Stepwise edits to a 63-residue minibinder against a DUF3077 domain-containing protein from Pseudomonas

The target was a DUF3077 domain-containing protein from Pseudomonas, and the sequence used may be one domain of it.

Target sequence: MSAQQVPVAAGHTGLGNHDLAVGMLEGYIKSMSDPDCSAVAVRSSANTALMIFRALSIISATEDADYTERLNHAYELRKGRAA

Starting binder sequence: MSEEKELVEELVELAKEYGEEAAEIVKEALEPVLNEEEYYKYFPKGRRKGFIKRFIKILKAKK

In silico complex, binder last:
């Protein structure tokens, strides 16, 4: 049953919880590259979000691992420059 | 802060619809957010309520 398409595609205001969670996590990854954002603060906020979204199954275990790796990499790059 | 504590309690109640064990994990994940000294050490300055409210909004969204 893959042929059925909902014709109302113009409204994006009803984003689901997965889409909102991904947007939040992508925002933290982007903030890690922003020198005006504290790397420690971004890391703490993102880790809290990952714990919550994973516990609620809003993100998959694969997504959790991928975001965790991306965040750790970005954090280490920031930490290396600040040293 | 009783206002931030009330927001966390609302979030934990919403999380119970996903399961009691999951709600406990959410509660524990937010303990540092409720600790003012830890919050300012490890989290963005300012909008503590906004951070918590964002999770509430997400949990109220459609699956």
């Amino acid at each position: 049953m893959s042929a059925q398409q909902v014709p109302v595609a113009a409204g994006h205001t009803g984003l689901g919880n997965h889409d909102l969670a991904v947007g939040m996590l992508e925002g933290y990854i982007k903030s890690m590259s922003d020198p005006d954002c504290s790397a420690v603060a971004v890391r703490s906020s993102a880790n809290t979000a990952l714990m919550i979204f994973r516990a609620l199954s809003i993100i998959s275990a694969t997504e959790d691992a991928d975001y965790t790796e991306r965040l750790n990499h970005a954090y280490e790059l920031r930490k290396g420059r600040a040293a | 802060m009783s206002e931030e504590k009330e927001l966390v309690e609302e979030l934990v109640e919403l999380a119970k619809e996903y399961g009691e064990e999951a709600a406990e994990i959410v509660k524990e994940a937010l303990e540092p957010v409720l600790n003012e000294e830890e919050y300012y050490k490890y989290f963005p300055k300012g909008r503590r309520k906004g951070f918590i409210k964002r999770f509430i909004k997400i949990l109220k969204a459609k699956k």

All complexes were modelled, and every effect on binding was inferred from those models and the scores of their interfaces; nothing was measured.

Step 1 took the starting design as the template and carried one edit, V33F. Val33 lay on the binder's second helix and had no steady contact with the target. Predicted binding was unchanged, and the template was kept. The new Phe33 packed against target Thr48, while binder Pro44 lost its contact with target Ala41. The ring found a neighbor, but a threonine offers only a small, partly polar surface, which probably limited what the extra bulk could add.

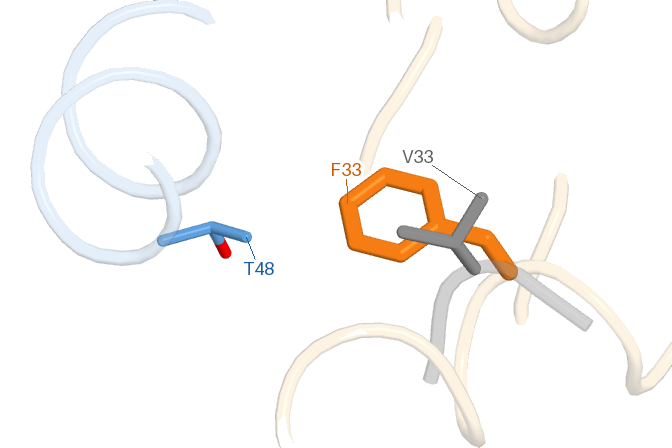
Close-up of V33F, with the old side chain in gray, the new one in orange and target residue Thr48 in blue. Throughout, dashed lines are the polar contacts of just the one model drawn; some don't hold up in repeat predictions, and the text doesn't count them.

Step 2 combined F43L, R54D and F55L. In the template, Phe43, in a loop, rested on target Ser44 and Ser45. Arg54 and Phe55 were on the fourth helix, where Arg54 lay against target Met24 and Phe55 packed among Met24, Ala49, Ile52 and Phe53. The three edits together left predicted binding about where it had been, and the template did not change. Leu43 and Asp54 made only slight contact with the target, and Leu55 kept Met24 and Phe53 but lost Ala49 and Ile52. Elsewhere, binder Tyr18 reached target Ile58, and binder Ile58 gained target Ala21 and Met24. These gains may have offset the losses, though the separate effects cannot be told apart.

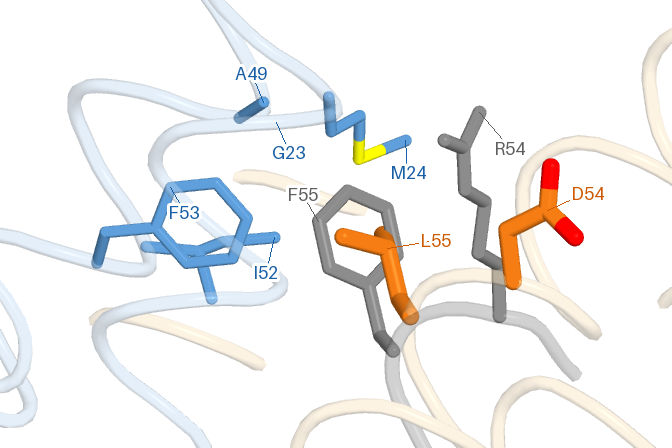
Close-up of F55L and R54D, with target residues Gly23, Met24, Ala49, Ile52 and Phe53.

Step 3 brought in A29L, L30F and P44V. Ala29 and Leu30 sat on the second helix, Ala29 against target Met51 and Ile52 and Leu30 against Ile52. Pro44, in the loop, touched target Ala41. The triple variant is predicted to bind much more weakly, so the template stood. The model no longer settled on a reliable placement of the binder, leaving no new contacts to interpret. Two of the edits enlarged neighboring side chains on a helix facing the target, and crowding there is a possible cause, but no single edit can be blamed.

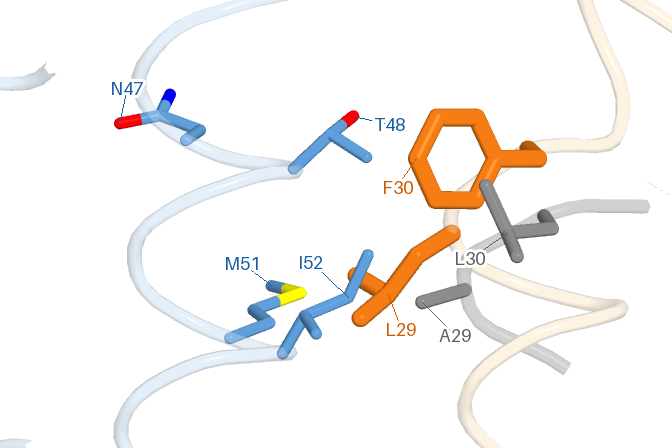
Close-up of A29L and L30F, with target residues Asn47, Thr48, Met51 and Ile52.

Step 4 returned to positions 43, 54 and 55 with F43Y, R54L and F55W. The residues replaced were the same three as in step 2: Phe43 on the target's two serines, Arg54 on Met24, and Phe55 among Met24, Ala49, Ile52 and Phe53. Predicted binding was greatly reduced, and the template was retained. No dependable arrangement of the complex emerged. Tryptophan is larger than phenylalanine and may have been too big for the space at position 55, but the other two edits could equally have contributed.

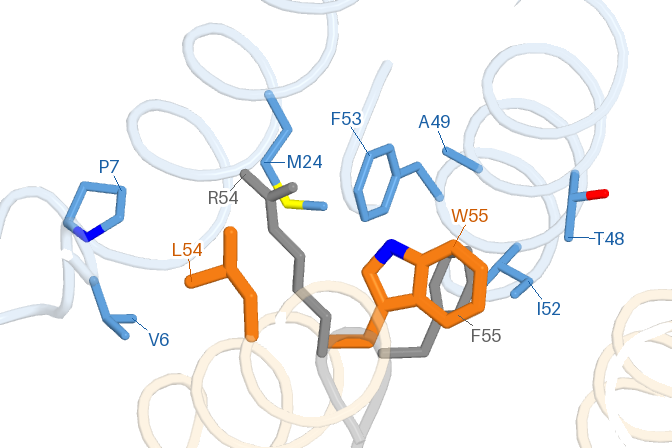
Close-up of F55W and R54L, with target residues Val6, Pro7, Met24, Thr48, Ala49, Ile52 and Phe53.

Step 5 joined L30A, F51R and F55Y. Leu30 packed on target Ile52, and Phe55 held its four-residue contact described above. Phe51, also on the fourth helix, lay against target Met24, Ser45 and Thr48. This variant too is predicted to bind far more weakly than the template, which was left as it was. The binder's position on the target became uncertain. F51R put a positive charge where an aromatic ring had packed partly on a greasy methionine, a plausible source of trouble, although L30A also removed hydrophobic bulk and the edits were not separated.

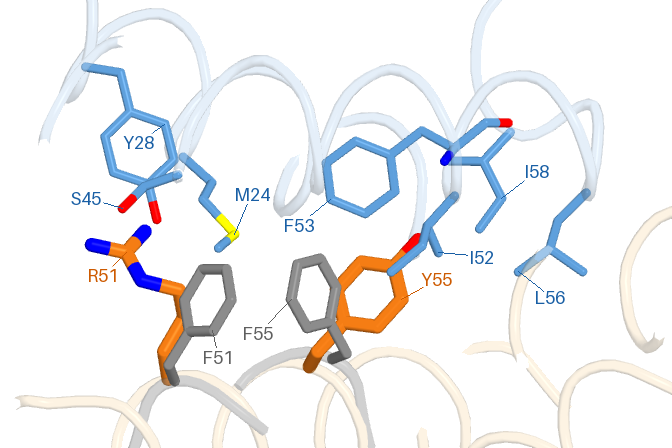
Close-up of F55Y and F51R, the variant laid onto the earlier design's pose, with target residues Met24, Tyr28, Ser45, Ile52, Phe53, Leu56 and Ile58.

Step 6 tested position 55 by itself with F55T, exchanging the ring that touched target Met24, Ala49, Ile52 and Phe53 for a small, partly polar side chain. Predicted binding held steady, and the template remained in place. Thr55 kept only Ile52. Around it the contacts shifted: binder Ala15 met target Leu56, Tyr18 met Ile58 and Phe51 met Tyr28, while Ala29 lost Ile52. The new contacts may have compensated for the missing ring.

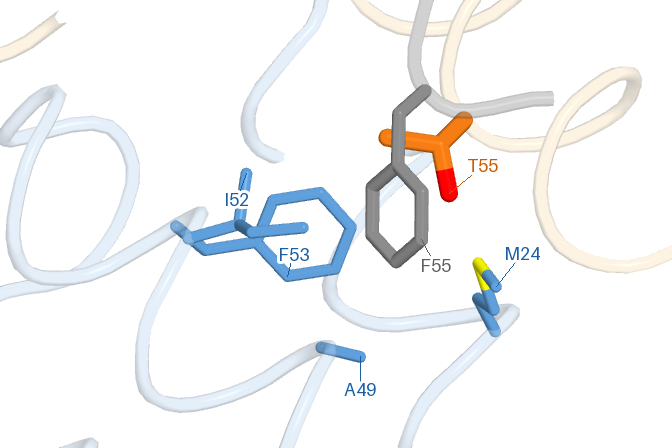
Close-up of F55T, with target residues Met24, Ala49, Ile52 and Phe53.

Step 7 made the edits F43L, F51Q and I58S. Phe43 sat on target Ser44 and Ser45, and Phe51 on Met24, Ser45 and Thr48. Binder Ile58, farther along the fourth helix, packed on target Asn17, Leu20 and Phe53. The outcome was a large predicted loss of binding, and the template was not replaced. The model gave no trustworthy pose. Two hydrophobic side chains on one helix had become polar, which probably weakened the burial of greasy surface, but the share belonging to each edit is unknown.

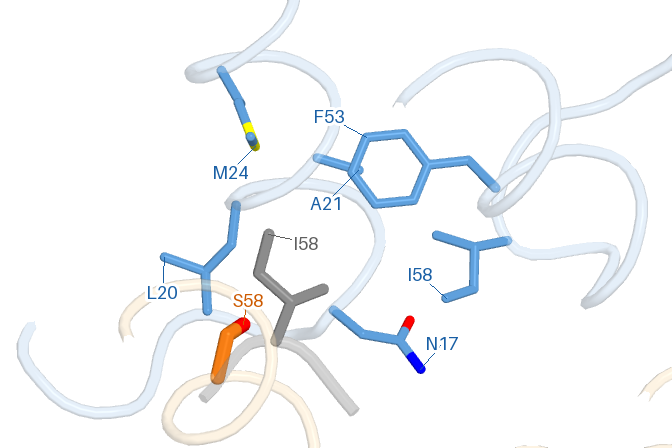
Close-up of I58S, the variant laid onto the earlier design's pose, with target residues Asn17, Leu20, Ala21, Met24, Phe53 and Ile58.

Step 8 was a single edit in the loop, F43T, replacing the ring that lay on target Ser44 and Ser45. The variant is predicted to bind about as well as the template, which was kept. Thr43 made only light contact with Ser45, and binder Tyr18 gained target Ile58. Small, polar serines give a phenylalanine little greasy surface to cover, so its ring was probably contributing little here.

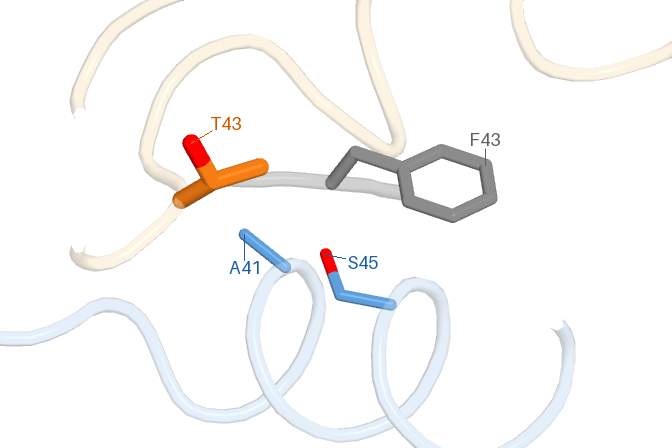
Close-up of F43T, the old binder laid onto the new pose, with target residues Ala41 and Ser45.

Step 9 consisted of A22L. Ala22, on the second helix, lightly touched target Ala55 and Leu56. Predicted binding fell sharply, and the template carried on unaltered. No firm placement of the binder was obtained. Leucine is much bulkier than alanine, and the likeliest explanation is that the close approach of the two surfaces left no room for it.

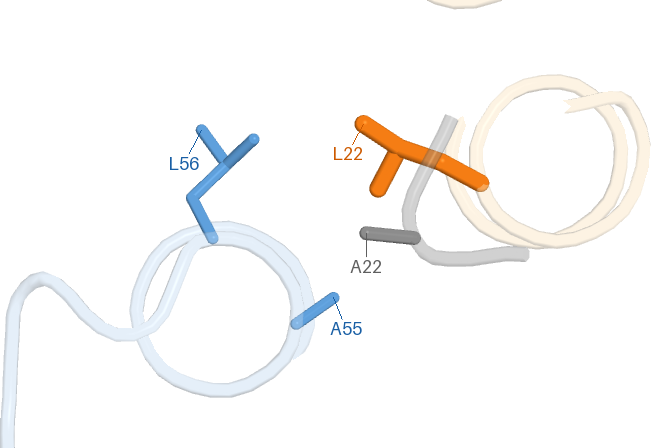
Close-up of A22L, with target residues Ala55 and Leu56.

Step 10 combined Y18F, L30Y and Y42G. Tyr18, on the first helix, formed a hydrogen bond with target Asn17 and packed on Leu56. Leu30 packed on Ile52. Tyr42, on the short third helix, made a hydrogen bond to target Ser44 through its backbone. The set is predicted to bind much more weakly, and the template was unchanged. The complex had no well-defined pose. Y18F removed the hydroxyl group that phenylalanine lacks, and with it the means for that side chain to hydrogen-bond; this may have mattered, but it came with two other edits.

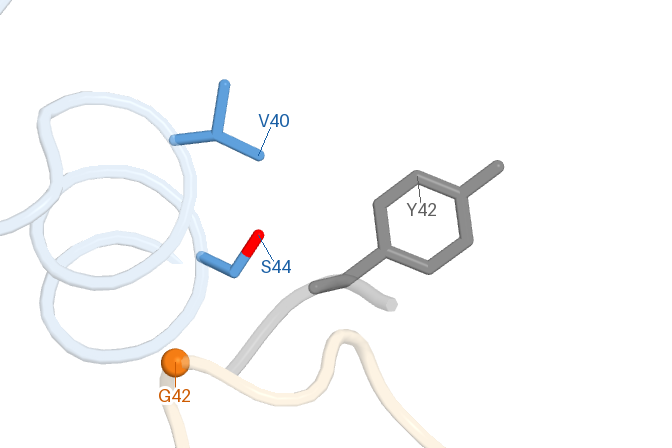
Close-up of Y42G, the variant laid onto the earlier design's pose, with target residues Val40 and Ser44.

Step 11 carried L11V, E17G and R54D. Leu11 and Glu17, both on the first helix, had no steady contact with the target, while Arg54 lay against target Met24. The combination is predicted to bind more tightly, and it became the new template, with Val11, Gly17 and Asp54 carried forward. Neither Val11 nor Gly17 gained a steady contact, and Asp54 only grazed Met24; the one added contact was binder Tyr18 on target Ile58. The contacts do not account for the improvement, nor do they show which edit was responsible.

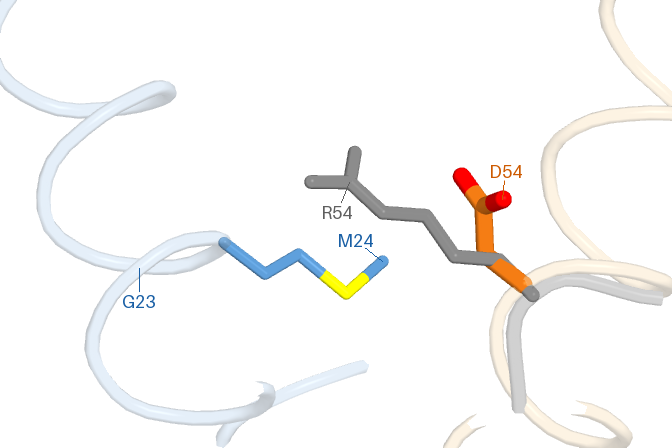
Close-up of R54D, with target residues Gly23 and Met24.

Step 12 changed one residue of this template, A15V. Ala15, on the first helix, made slight contact with target Leu56. Predicted binding was greatly reduced, and the step 11 design stayed as the template. Val15 did pack on Leu56, and Asp54 regained Met24, but binder Tyr18 lost target Ile58 and binder Leu59 lost Leu56. The larger side chain probably crowded this spot and disturbed its neighbors.

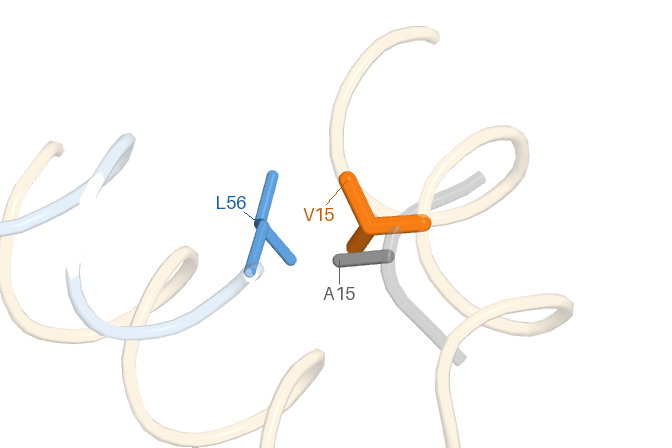
Close-up of A15V, with target residue Leu56.

Step 13 came back to position 55 with F55V, again replacing a ring in contact with target Met24, Ala49, Ile52 and Phe53. This variant is predicted to bind more weakly, a clear loss though not a collapse, and the template was retained. Val55 held on to Ile52 alone, binder Phe51 gained Ala49, and Ala29 lost Ile52. The smaller side chain covered less of the greasy surface, but Thr55 had lost the same contacts in the earlier template without a penalty, so that loss is not a full explanation.

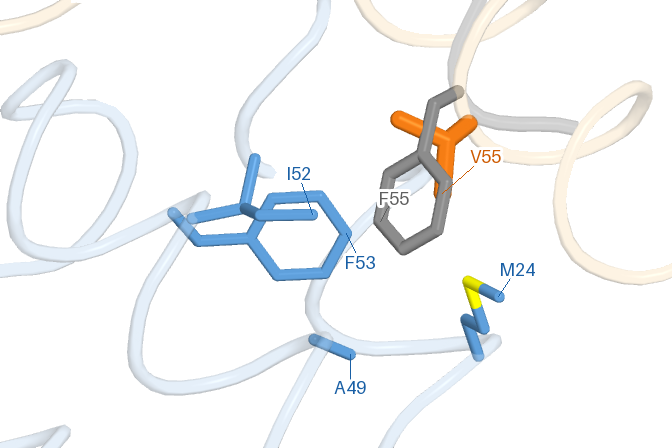
Close-up of F55V, with target residues Met24, Ala49, Ile52 and Phe53.

Step 14 introduced Y42N on the third helix. In the current template Tyr42 only brushed target Val40 and Ala41, without the backbone hydrogen bond to Ser44 seen in the starting design. Predicted binding was improved, and the variant became the template, now with Asn42 as well as the three edits from step 11. The backbone of residue 42 was again hydrogen-bonded to target Ser44. A smaller, polar side chain may suit this position better than a large ring, and the recovered bond may have helped.

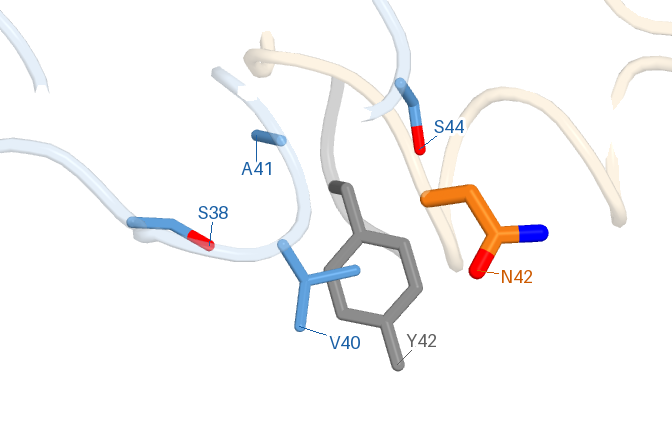
Close-up of Y42N, with target residues Ser38, Val40, Ala41 and Ser44.

Step 15 tried A15E, at the first-helix position where the template's alanine packed on target Leu56. The variant is predicted to bind far more weakly, and the step 14 design remained the template. Glu15 still packed on Leu56, Tyr39 gained Ser44 and Asp54 gained Met24. Against that, Tyr18 lost Ile58, Phe43 lost Ser44, and the backbone hydrogen bond from Asn42 to Ser44 disappeared. As with valine, the side chain was larger than alanine, so crowding is the likely cause, and a charge beside a leucine may have made it worse.

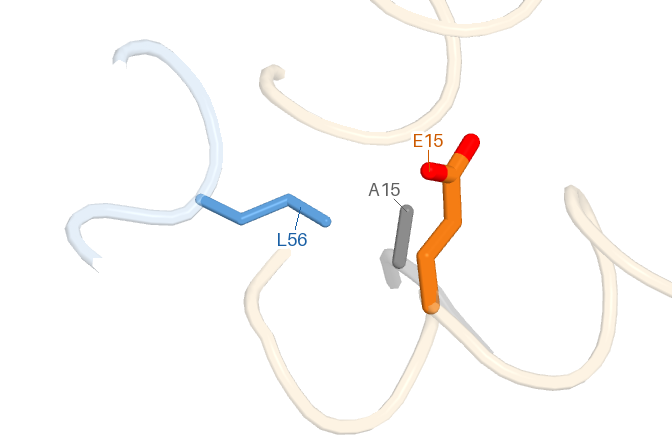
Close-up of A15E, with target residue Leu56.

Step 16 grouped F43Y, F51M and F55H. The three phenylalanines had covered, in turn, target Ser44 and Ser45; Met24, Ser45 and Thr48; and Met24, Ala49, Ile52 and Phe53. Predicted binding was reduced, and the template was kept. Tyr43 formed a hydrogen bond with Ser45, His55 held Met24, Ala49 and Phe53, and Asp54 and Ile58 of the binder both gained Met24. Met51, however, barely met Tyr28, and three contacts vanished: Ala29 with Ile52, the Asn42 backbone bond with Ser44, and Pro44 with Ala41. The new hydrogen bond evidently did not make up for the combined losses, which cannot be divided among the edits.

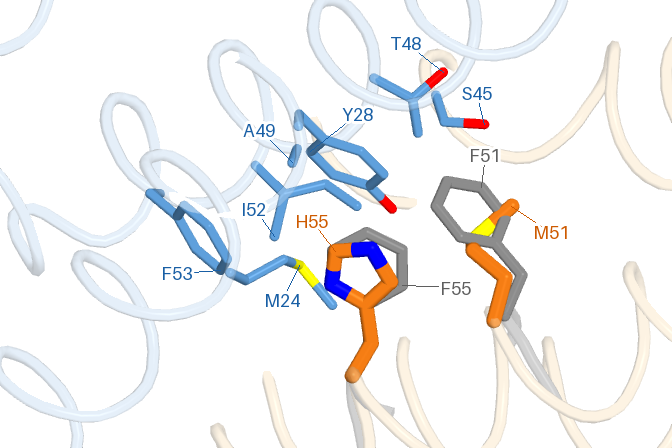
Close-up of F55H and F51M, with target residues Met24, Tyr28, Ser45, Thr48, Ala49, Ile52 and Phe53.

The best design overall was the one from step 14, which differed from the start by L11V, E17G, Y42N and R54D and is predicted to bind far more tightly than it.

Final binder sequence: MSEEKELVEEVVELAKGYGEEAAEIVKEALEPVLNEEEYYKNFPKGRRKGFIKDFIKILKAKK

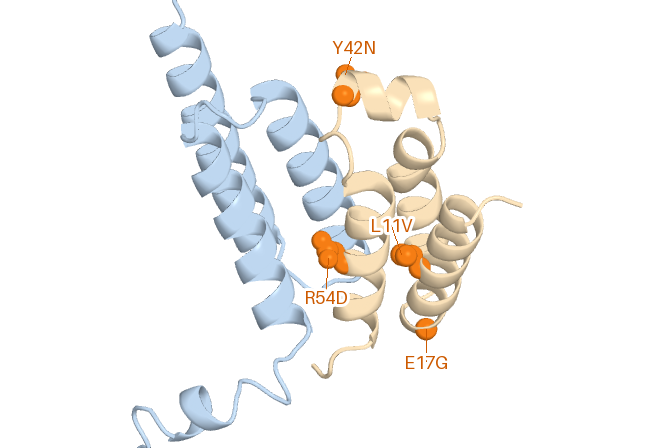
The whole final complex, with the target in pale blue, the binder in pale orange and the side chains that differ from the start as orange spheres.

Taken together, the predictions favor a binder that lays small and greasy side chains over the target's helical surface of Leu20, Met24, Ile52, Phe53, Ala55 and Leu56. The clearest lessons concern size. Binder positions 15 and 22 should stay alanine, since valine or glutamate at 15 and leucine at 22 each brought a large predicted loss when tested alone. On the fourth helix, Phe51 and Ile58 are best kept hydrophobic; every variant that replaced either one was predicted to be weaker, though always alongside other edits. Phe55 remains the safest choice at its position: threonine was tolerated, valine was not in the later template, and tryptophan, tyrosine and histidine appeared only in combinations that lost binding. Ala29, Leu30 and Tyr18 also hold central contacts and are worth preserving, with the same caution that they were never changed singly.

Near target Ser44, asparagine at position 42 is favored over tyrosine, together with the backbone hydrogen bond there. Position 43 needs no aromatic ring, as threonine served equally well. Aspartate at 54 is compatible with good predicted binding, but its own contribution, like those of Val11 and Gly17, was never isolated. What to avoid, above all, is added bulk where the first and second helices meet Ala55 and Leu56, and, more tentatively, charged or polar groups in place of the greasy residues facing Met24 and Phe53.